Target, a DUF3718 domain-containing protein from Gammaproteobacteria: MKKLLIATLFASAFAMTPTVRAADAISLRICEYVSVNDKKRLRSFLKSNKLKLRNIFKNIRCNDQNLLVFAASSNALDVGELLIGKLSKKIVRKNIEAVAAHSKHLEAKIKRRIK

Starting nanobody (both chains are numbered sequentially): QVQLQESGGGLVQAGGSLRLSCAASGTTLSKYLTGWYRQAPGKEREFVAAIFSDGSIKYADSVKGRFTISRDNAKNTVYLQMNSLKPEDTAVYYCAVLRRGGRPGNYYTYWGQGTQVTVSS

The predicted pose of the binder on its target:
């Protein structure tokens, strides 16, 4: 009886955990704010959810692009500059050519950051 | 398949008004960011107005107070009311929706074909 009840509760808890639903909602909101260059809403959303761009960067794709390339392709210059400042120099350097394909402005910001 | 159909563009005198419509099929607009962008000759496409998935609204500074975005969920249609039009508003106007792709955490922007707005002085 104890083993079956524990297994049932764990299965229900895993199937209904808010962490999975929150990750999907978080990704949608972040792509929305980047797509329209809304740095204010993006910063507020990250703060309210206790999220750091560095920690979520690997898991979000918008138009099959990471957030930095997506900011460049969306002409989201304010958000793009925020990303360049918050991400590690290694990540920023890795993306310079993909960013340059879309935005000379953000390419220049990357070059200044990684010097 | 997502399809977005813009209508309502045309030629108008400066100071005039136009109302753009964007009817959608293959997606539910109220679930996602839906908005308007524009592109003038020789310029990059620029953001105009959007309704976020949570219902909040953003305008570009250049159109605040003159343009109003709205949505009719029953008709699955988003509108752009453009008042006090200026020659600088001349552009092709595009409807867009940012919606979930096939994988979790992957979102795509879908575009309409555009409608021409020309504001003569």
């Amino acid at each position: 009886m104890k083993k079956l009840l524990i297994a049932t509760l764990f299965a229900s808890a895993f199937a209904m955990t808010p962490t999975v639903r929150a990750a999907d909602a978080i990704s949608l909101r972040i792509c929305e704010y980047v797509s329209v260059n809304d740095k204010k809403r993006l910063r507020s959303f990250l703060k309210s959810n206790k999220l750091k761009l560095r920690n979520i960067f690997k898991n979000i794709r918008c138009n099959d692009q990471n957030l930095l390339v997506f900011a460049a392709s969306s002409n989201a210059l304010d958000v793009g500059e925020l990303l360049i400042g918050k991400l590690s120099k290694k990540i920023v350097r890795k993306n310079i050519e993909a960013v340059a394909a879309h935005s000379k402005h953000l390419e220049a910001k990357i070059k200044r950051r990684i010097k | 398949q997502v399809q977005l159909q813009e209508s309502g563009g045309g030629l108008v005198q400066a100071g005039g008004s136009l109302r753009l419509s964007c009817a959608a099929s293959g997606t539910t607009l109220s679930k996602y960011l839906t908005g308007w962008y524009r592109q003038a000759p020789g310029k990059e496409r620029e953001f105009v107005a959007a309704i976020f998935s949570d219902g909040s609204i953003k305008y570009a500074d250049s159109v605040k107070g003159r343009f109003t975005i709205s949505r009719d969920n029953a008709k699955n249609t988003v509108y752009l009311q453009m008042n006090s039009l200026k020659p600088e508003d001349t552009a092709v106007y595009y409807c867009a929706v940012l919606r979930r792709g096939g994988r979790p955490g992957n979102y795509y922007t879908y575009w309409g074909q555009g409608t021409q707005v020309t504001v003569s002085s």

All structures and effects on binding described here are computed predictions, not laboratory measurements.

## Trial 1

Q: Are Leu33Val, Leu98Ile and Tyr108Phe an upgrade over the starting nanobody?

A: No, the prediction is a sideways move. In CDR1, the shorter Val33 loses target Val36. In CDR3, Ile98 adds target Ser35, while Phe108 lacks the hydroxyl that bonded to target Asp64. The starting design remains the template, our best so far.

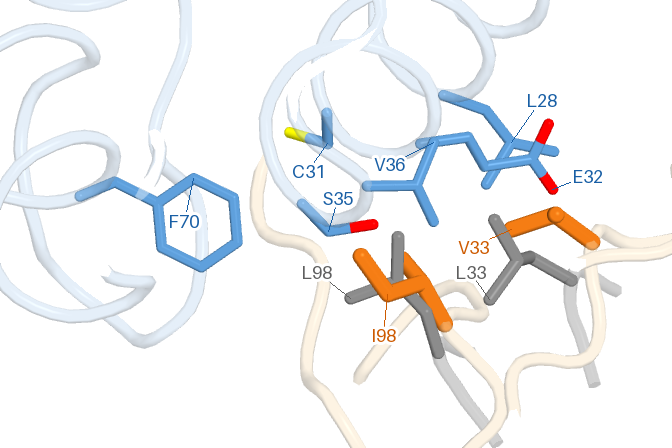
Leu98Ile and Leu33Val near target Cys31, Glu32, Ser35 and Val36, with old side chains gray, new ones orange and target residues blue. Throughout, dashed lines are the polar contacts of just the one model drawn; some don't hold up in repeat predictions, and the text doesn't count them.

## Trial 2

Q: Does the Leu33Phe and Thr109Asp variant outperform the template?

A: No, it is predicted to underperform. Phe33 still meets target Glu32 and Val36 but loses the backbone hydrogen bond to Glu32, perhaps through its bulk. Asp109 bonds to target Asn63 by its side chain instead of its backbone.

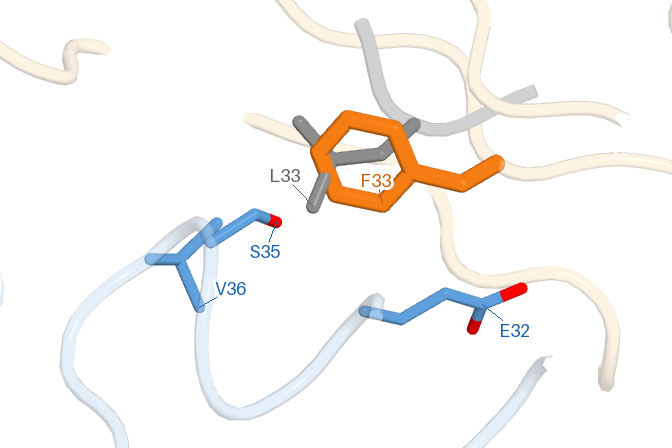
Leu33Phe with target Glu32, Ser35 and Val36.

## Trial 3

Q: Is the binder improved by Leu98Phe and Tyr107Arg?

A: It appears not; predicted binding worsens. Phe98 reaches further, to target Leu28 and Phe70. But Tyr107 lay against target Ser27, Leu28 and Cys31, with backbone bonds to Arg61 and Asn63, and Arg107 only grazes Asn63. A flexible, charged chain probably suits this partly hydrophobic patch poorly.

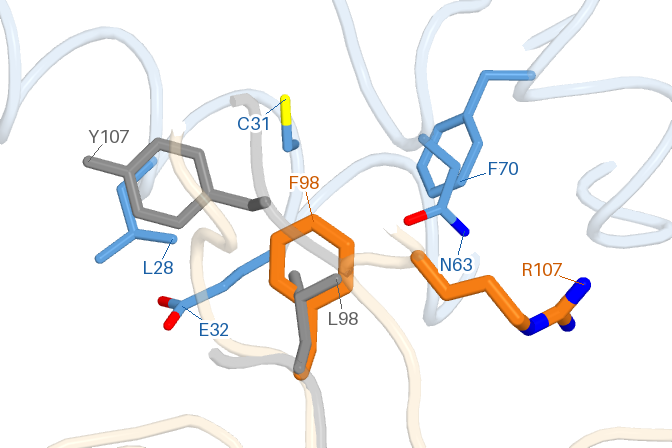
Tyr107Arg and Leu98Phe near target Leu28, Cys31 and Asn63, with the old binder overlaid on the new pose.

## Trial 4

Q: What's the verdict on Leu98Ser and Gly105Glu?

A: Unfavorable, with weaker predicted binding. Ser98 trades packing against target Cys31 and Glu32 for a hydrogen bond to Glu32. Glu105 gains contacts but brings negative charge near target Asp24. Either lost packing or repulsion could be responsible.

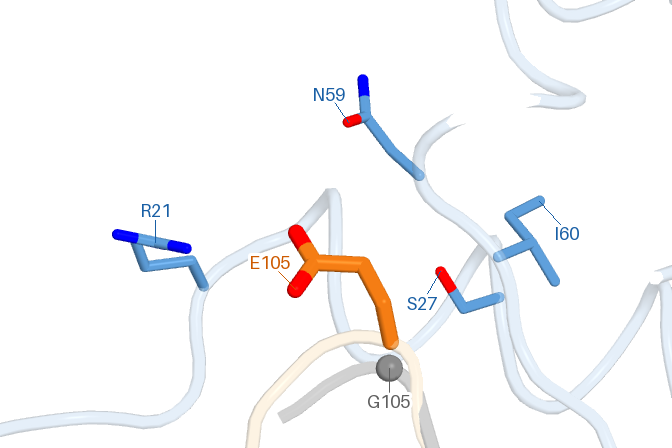
Gly105Glu with target Arg21, Ser27, Asn59 and Ile60.

## Trial 5

Q: Are Leu33Arg and Asn106Pro an upgrade?

A: No, they are a large predicted downgrade. Arg33 gives up hydrophobic contact with target Val36 for a bond to Ser35. Pro106 loses the bond to target Asp64, and binder Gly105 loses its backbone bond to target Arg61, suggesting that proline distorts CDR3.

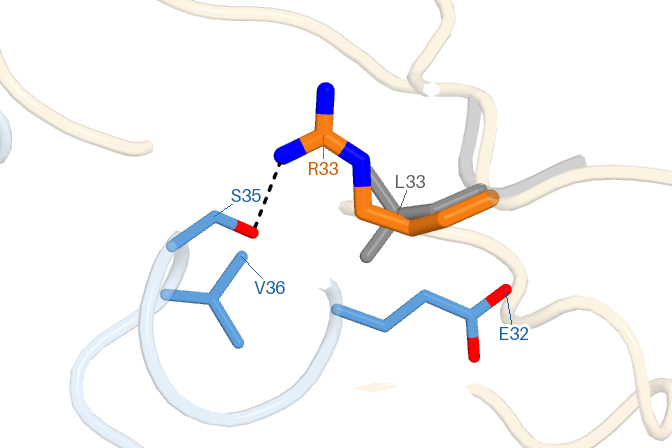
Leu33Arg with target Glu32, Ser35 and Val36.

## Trial 6

Q: Is it correct that Ile57Thr with Tyr108Leu outperforms the template?

A: Correct, according to the prediction, and this becomes the template. In CDR2, Thr57 keeps the backbone bond to target Arg41. Leu108 keeps target Asn63 but releases Asp64. Binder Ser53 gains a bond to target Arg29 as binder Asp54 loses its salt bridge there. These contacts don't explain the gain.

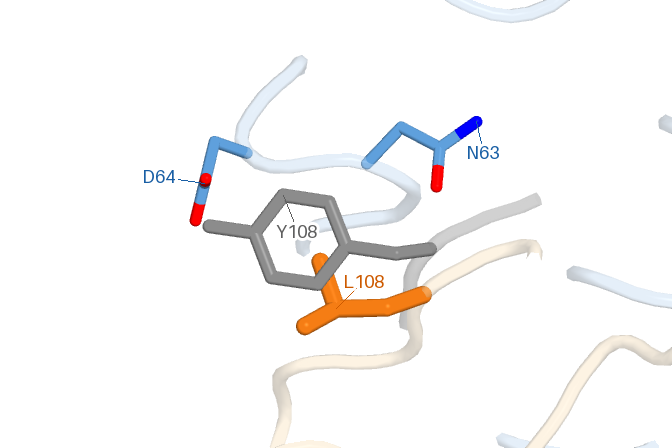
Tyr108Leu with target Asn63 and Asp64.

## Trial 7

Q: Is the binder improved by Gly102Leu, Pro104Ile and Tyr107Phe?

A: It appears not; predicted binding is about the same, so the template stays. Leu102 makes no lasting contact, and Ile104 only brushes the target. Phe107 loses the hydrogen bonds to target Asp24 but preserves the packing, suggesting that the ring matters more than its hydroxyl.

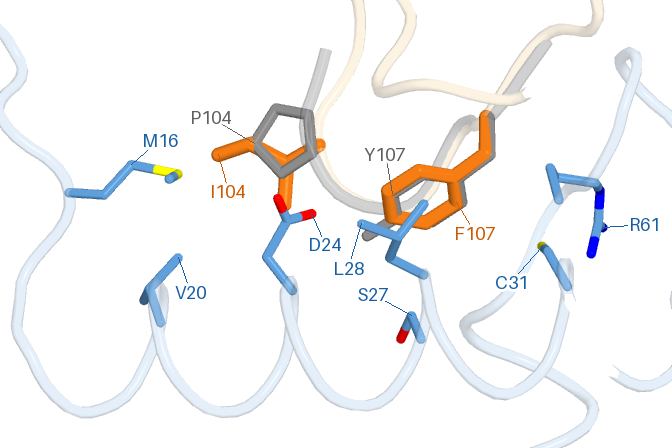
Tyr107Phe and Pro104Ile near target Val20, Asp24, Ser27, Leu28 and Cys31.

## Trial 8

Q: What's the verdict on Arg99Pro and Gly105Lys?

A: Unfavorable, with much weaker predicted binding. Arg99 had only skimmed target Leu28, and Lys105 keeps the backbone bond to target Arg61, although binder Tyr107 loses a bond to target Asp24. Proline's rigidity or the loss of glycine's flexibility may strain CDR3.

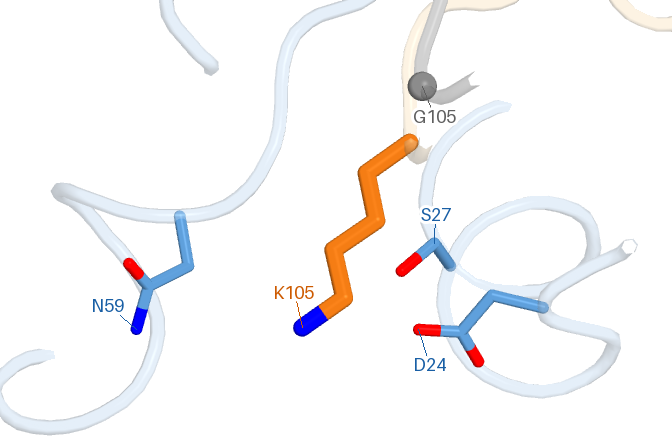
Gly105Lys with target Asp24, Ser27 and Asn59.

## Trial 9

Q: Are Arg103Ser and Leu108Thr an upgrade?

A: No, they are a predicted sideways move and are not kept. Neither residue at 103 engages the target steadily. Thr108 has less contact with target Asn63 than leucine did, apparently at little cost.

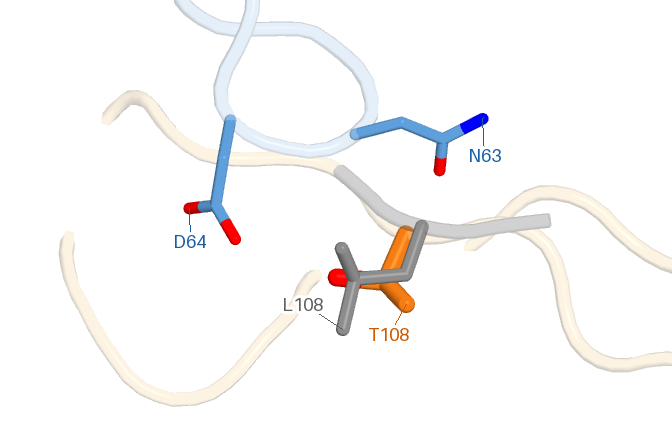
Leu108Thr with target Asn63 and Asp64.

## Trial 10

Q: Does the Tyr32Phe, Tyr107Trp and Thr109Pro variant outperform the template?

A: Yes, it is predicted to, and all three carry forward. Phe32 stays against target Leu28. Trp107 covers the same patch as tyrosine, exchanging hydrogen bonds to target Asp24 for one to Ser27. Pro109 rests against target Asn63 instead of bonding to it, and binder Pro104 now meets target Val20. A broader ring and a stiffer loop may help, but the credit cannot be divided.

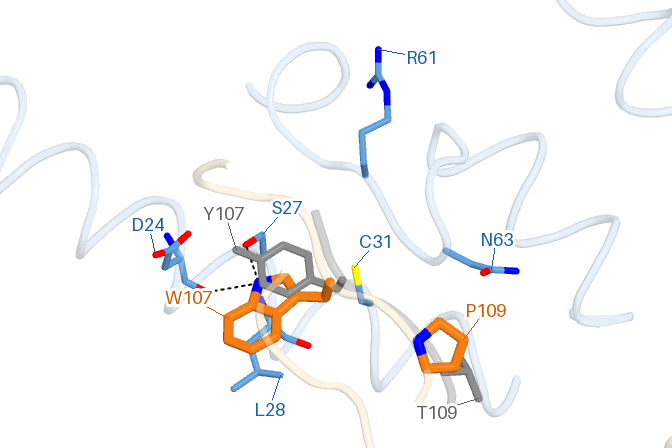
Tyr107Trp and Thr109Pro near target Asp24, Ser27, Leu28, Cys31 and Asn63.

## Trial 11

Q: Is the binder improved by Phe32Tyr and Thr57Leu?

A: It appears not; predicted binding worsens sharply. Tyr32 meets target Leu28 as phenylalanine did, and Leu57 makes a backbone bond to target Arg41, which Thr57 was by now only grazing. The contacts leave the drop unexplained.

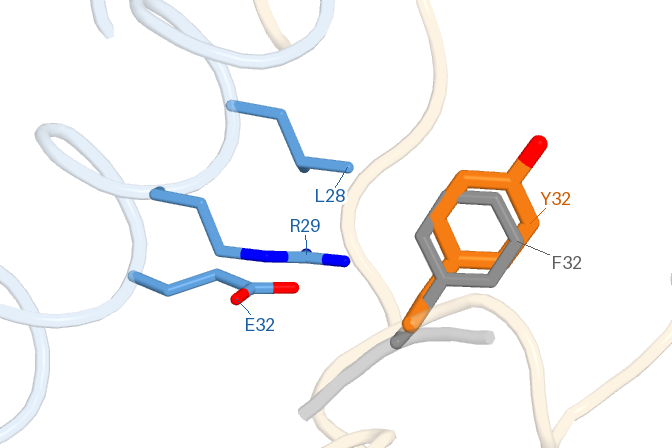
Phe32Tyr with target Leu28, Arg29 and Glu32.

## Trial 12

Q: What's the verdict on Phe32Tyr, Ser56Arg and Trp107Thr?

A: Unfavorable, with weaker predicted binding. Tyr32 again keeps target Leu28. Ser56 bonded to target Arg41, whereas Arg56 sets like charges together. Thr107 retains the backbone bonds and target Cys31 but loses Asp24, Ser27 and Leu28, probably being too small to span them.

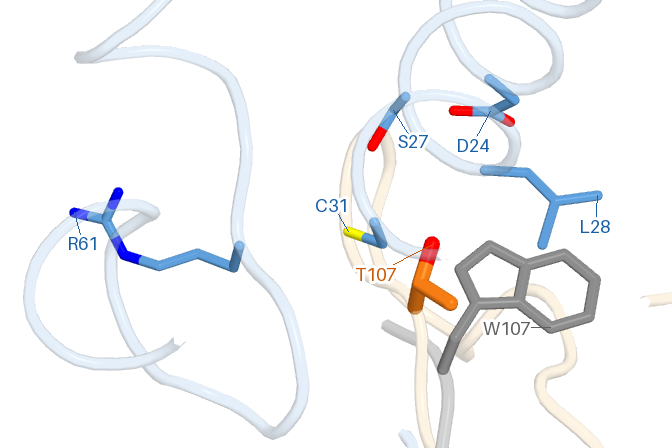
Trp107Thr with target Asp24, Ser27, Leu28, Cys31 and Arg61.

## Trial 13

Q: Are Ser56Asp, Arg100Ser and Asn106Gly an upgrade?

A: No, they are a large predicted downgrade. Asp56 gains a salt bridge to target Arg41, but Ser100 loses the one to target Asp24, and Gly106 lets go of target Arg61 and Asp64. The CDR3 losses seem to outweigh any gain.

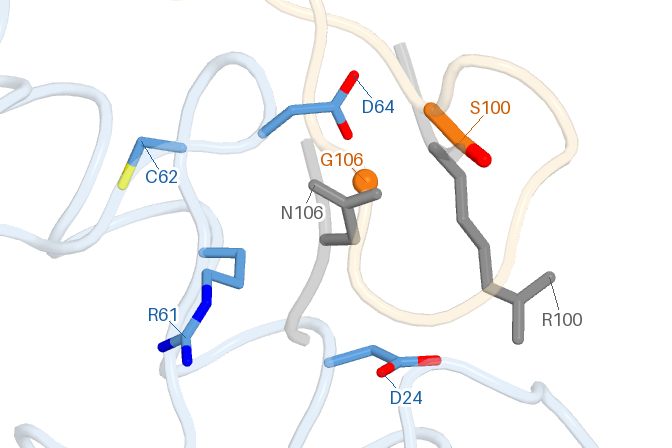
Asn106Gly and Arg100Ser with target Asp24, Arg61, Cys62 and Asp64.

## Trial 14

Q: Is it correct that Lys31Leu with Arg99Val outperforms the template?

A: Correct, as modelled, and it becomes the template. Leu31 keeps the backbone bond to target Arg29, and position 99 has no steady contact before or after. The contacts offer no explanation, though shedding two positive charges might help against a target rich in lysine and arginine.

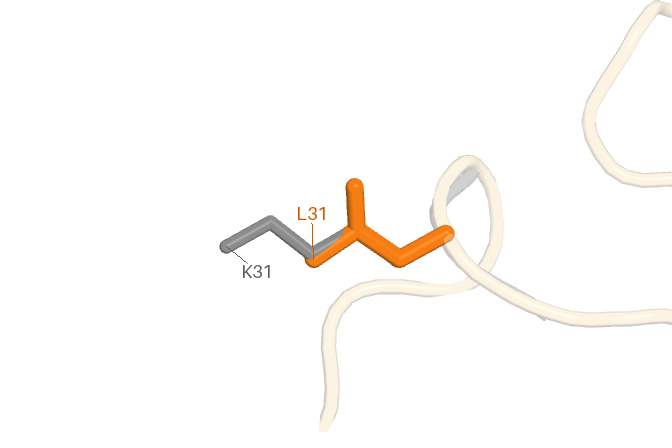
Lys31Leu, with no target residue close enough to be drawn.

## Trial 15

Q: Is the binder improved by Arg100Ala and Trp107Tyr?

A: It appears not; predicted binding falls steeply. Ala100 cannot form the salt bridge to target Asp24. Tyr107 keeps most of tryptophan's contacts but loses packing against Asp24 and the bond to target Ser27. Both replacements thus loosen the hold around Asp24.

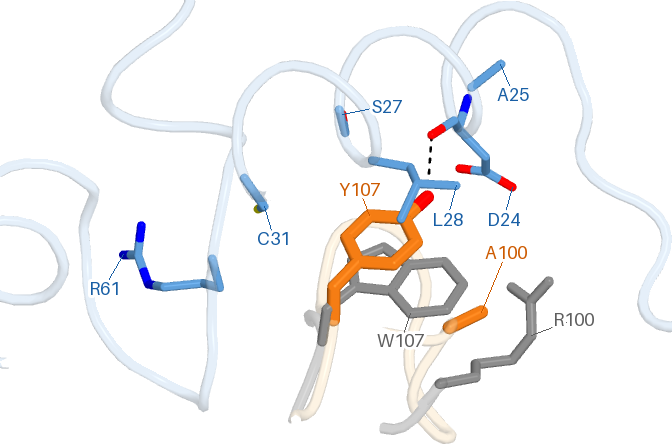
Trp107Tyr and Arg100Ala near target Asp24, Ser27, Leu28 and Cys31, with the old binder overlaid on the new pose.

## Trial 16

Q: What's the verdict on Leu98Ile and Arg100Gly?

A: Unfavorable, with far weaker predicted binding. Ile98 loses target Leu28, and Gly100 abandons target Asp24. Since Leu98Ile was part of a neutral trial earlier, the missing arginine is the likelier cause.

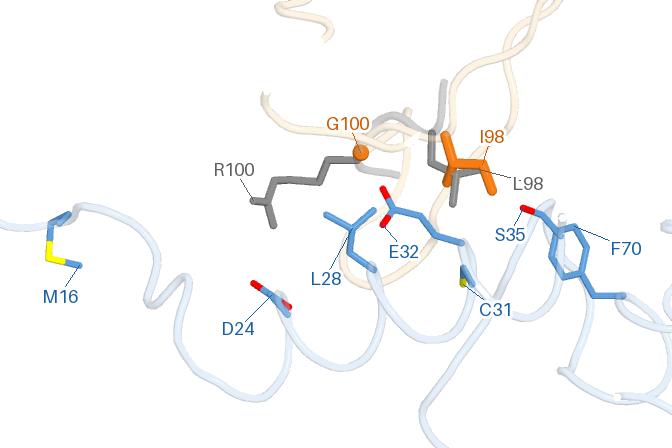
Leu98Ile and Arg100Gly near target Asp24, Leu28, Cys31 and Glu32.

## Trial 17

Q: Are Phe32Trp and Phe52Leu an upgrade?

A: No, they are a large predicted downgrade. Trp32 makes only glancing contact with target Leu28 and Glu32. Phe52 spanned target Tyr33, Val36 and Arg41, while Leu52 meets Tyr33 and Glu32. Phenylalanine's size and flat shape seem to fit both sites better.

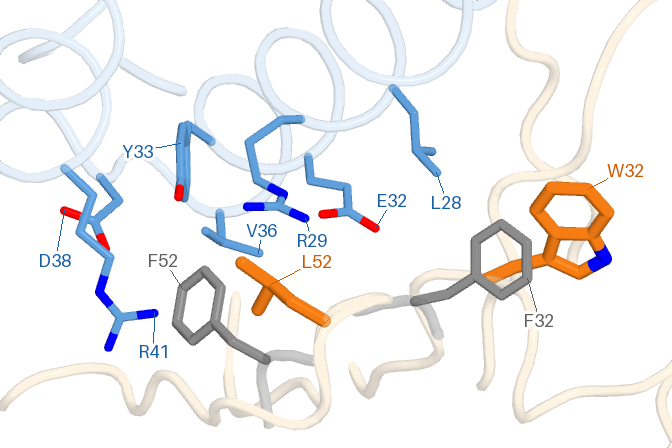
Phe52Leu and Phe32Trp near target Leu28, Glu32, Tyr33, Val36 and Arg41.

## Trial 18

Q: Does the Arg100Gly and Pro109Ala variant outperform the template?

A: No, it is predicted to underperform by a wide margin. Ala109 keeps contact with target Asn63 and restores a backbone bond to it, but Gly100 again forfeits the salt bridge to target Asp24, the probable cause.

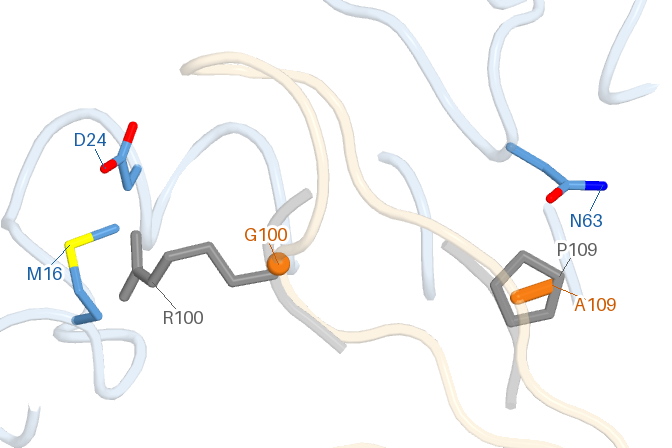
Pro109Ala and Arg100Gly with target Met16, Asp24 and Asn63.

## Trial 19

Q: Is the binder improved by Ala50Thr and Phe52Tyr?

A: It appears not; predicted binding worsens greatly. Thr50 presses more closely than alanine against target Val36, while Tyr52 leaves Val36 and bonds to target Asp38. New polar contacts may be poor compensation for moving the ring off that hydrophobic residue.

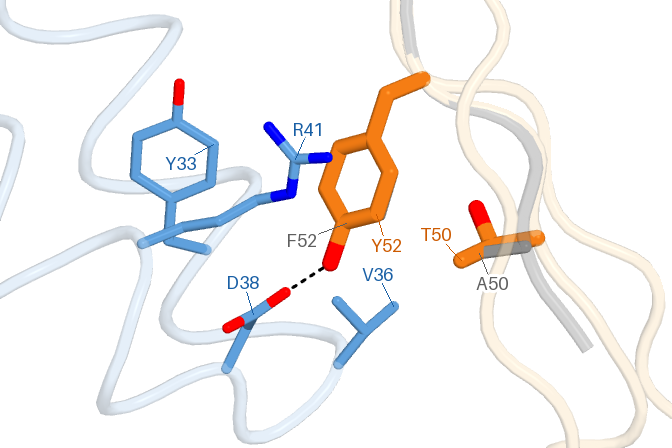
Phe52Tyr and Ala50Thr with target Tyr33, Val36, Asp38 and Arg41.

## What this target wants

The best design is the template from trial 14, carrying Lys31Leu, Tyr32Phe, Ile57Thr, Arg99Val, Tyr107Trp, Tyr108Leu and Thr109Pro. It is predicted to bind far better than the start, with a confidently modelled interface.

Final sequence: QVQLQESGGGLVQAGGSLRLSCAASGTTLSLFLTGWYRQAPGKEREFVAAIFSDGSTKYADSVKGRFTISRDNAKNTVYLQMNSLKPEDTAVYYCAVLVRGGRPGNWLPYWGQGTQVTVSS

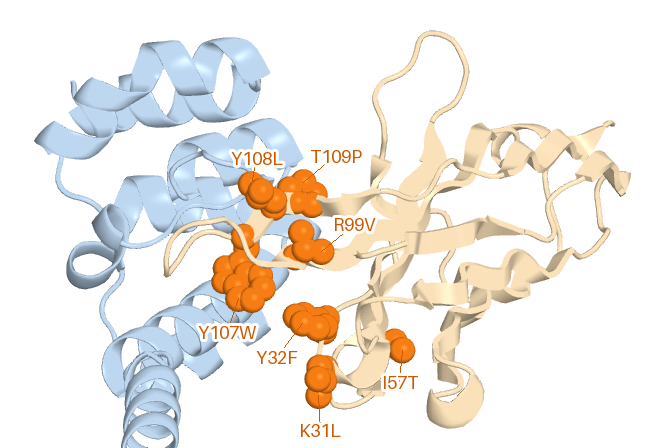
The final complex, with the target pale blue, the binder pale orange and side chains that differ from the start as orange spheres.

In CDR3, the predictions favor an aromatic ring at 107, tryptophan in the best design, over target Asp24, Ser27, Leu28 and Cys31. They favor Arg100 opposite target Asp24: every variant lacking it fares far worse, though it is never replaced alone. Gly105 and Asn106 hold the loop against target Arg61 and Asp64, while Leu108 and Pro109 meet target Asn63, with 108 fairly tolerant.

Elsewhere they favor hydrophobic side chains of matching size: Phe32 and Leu98 at target Leu28, and Leu33 and Phe52 at target Val36. Because replacements always come in groups, these preferences are inferences. The predictions argue against like charges near target Asp24 or Arg41, proline at binder positions 99 or 106, small or charged residues at 107, and trading hydrophobic packing for an extra hydrogen bond.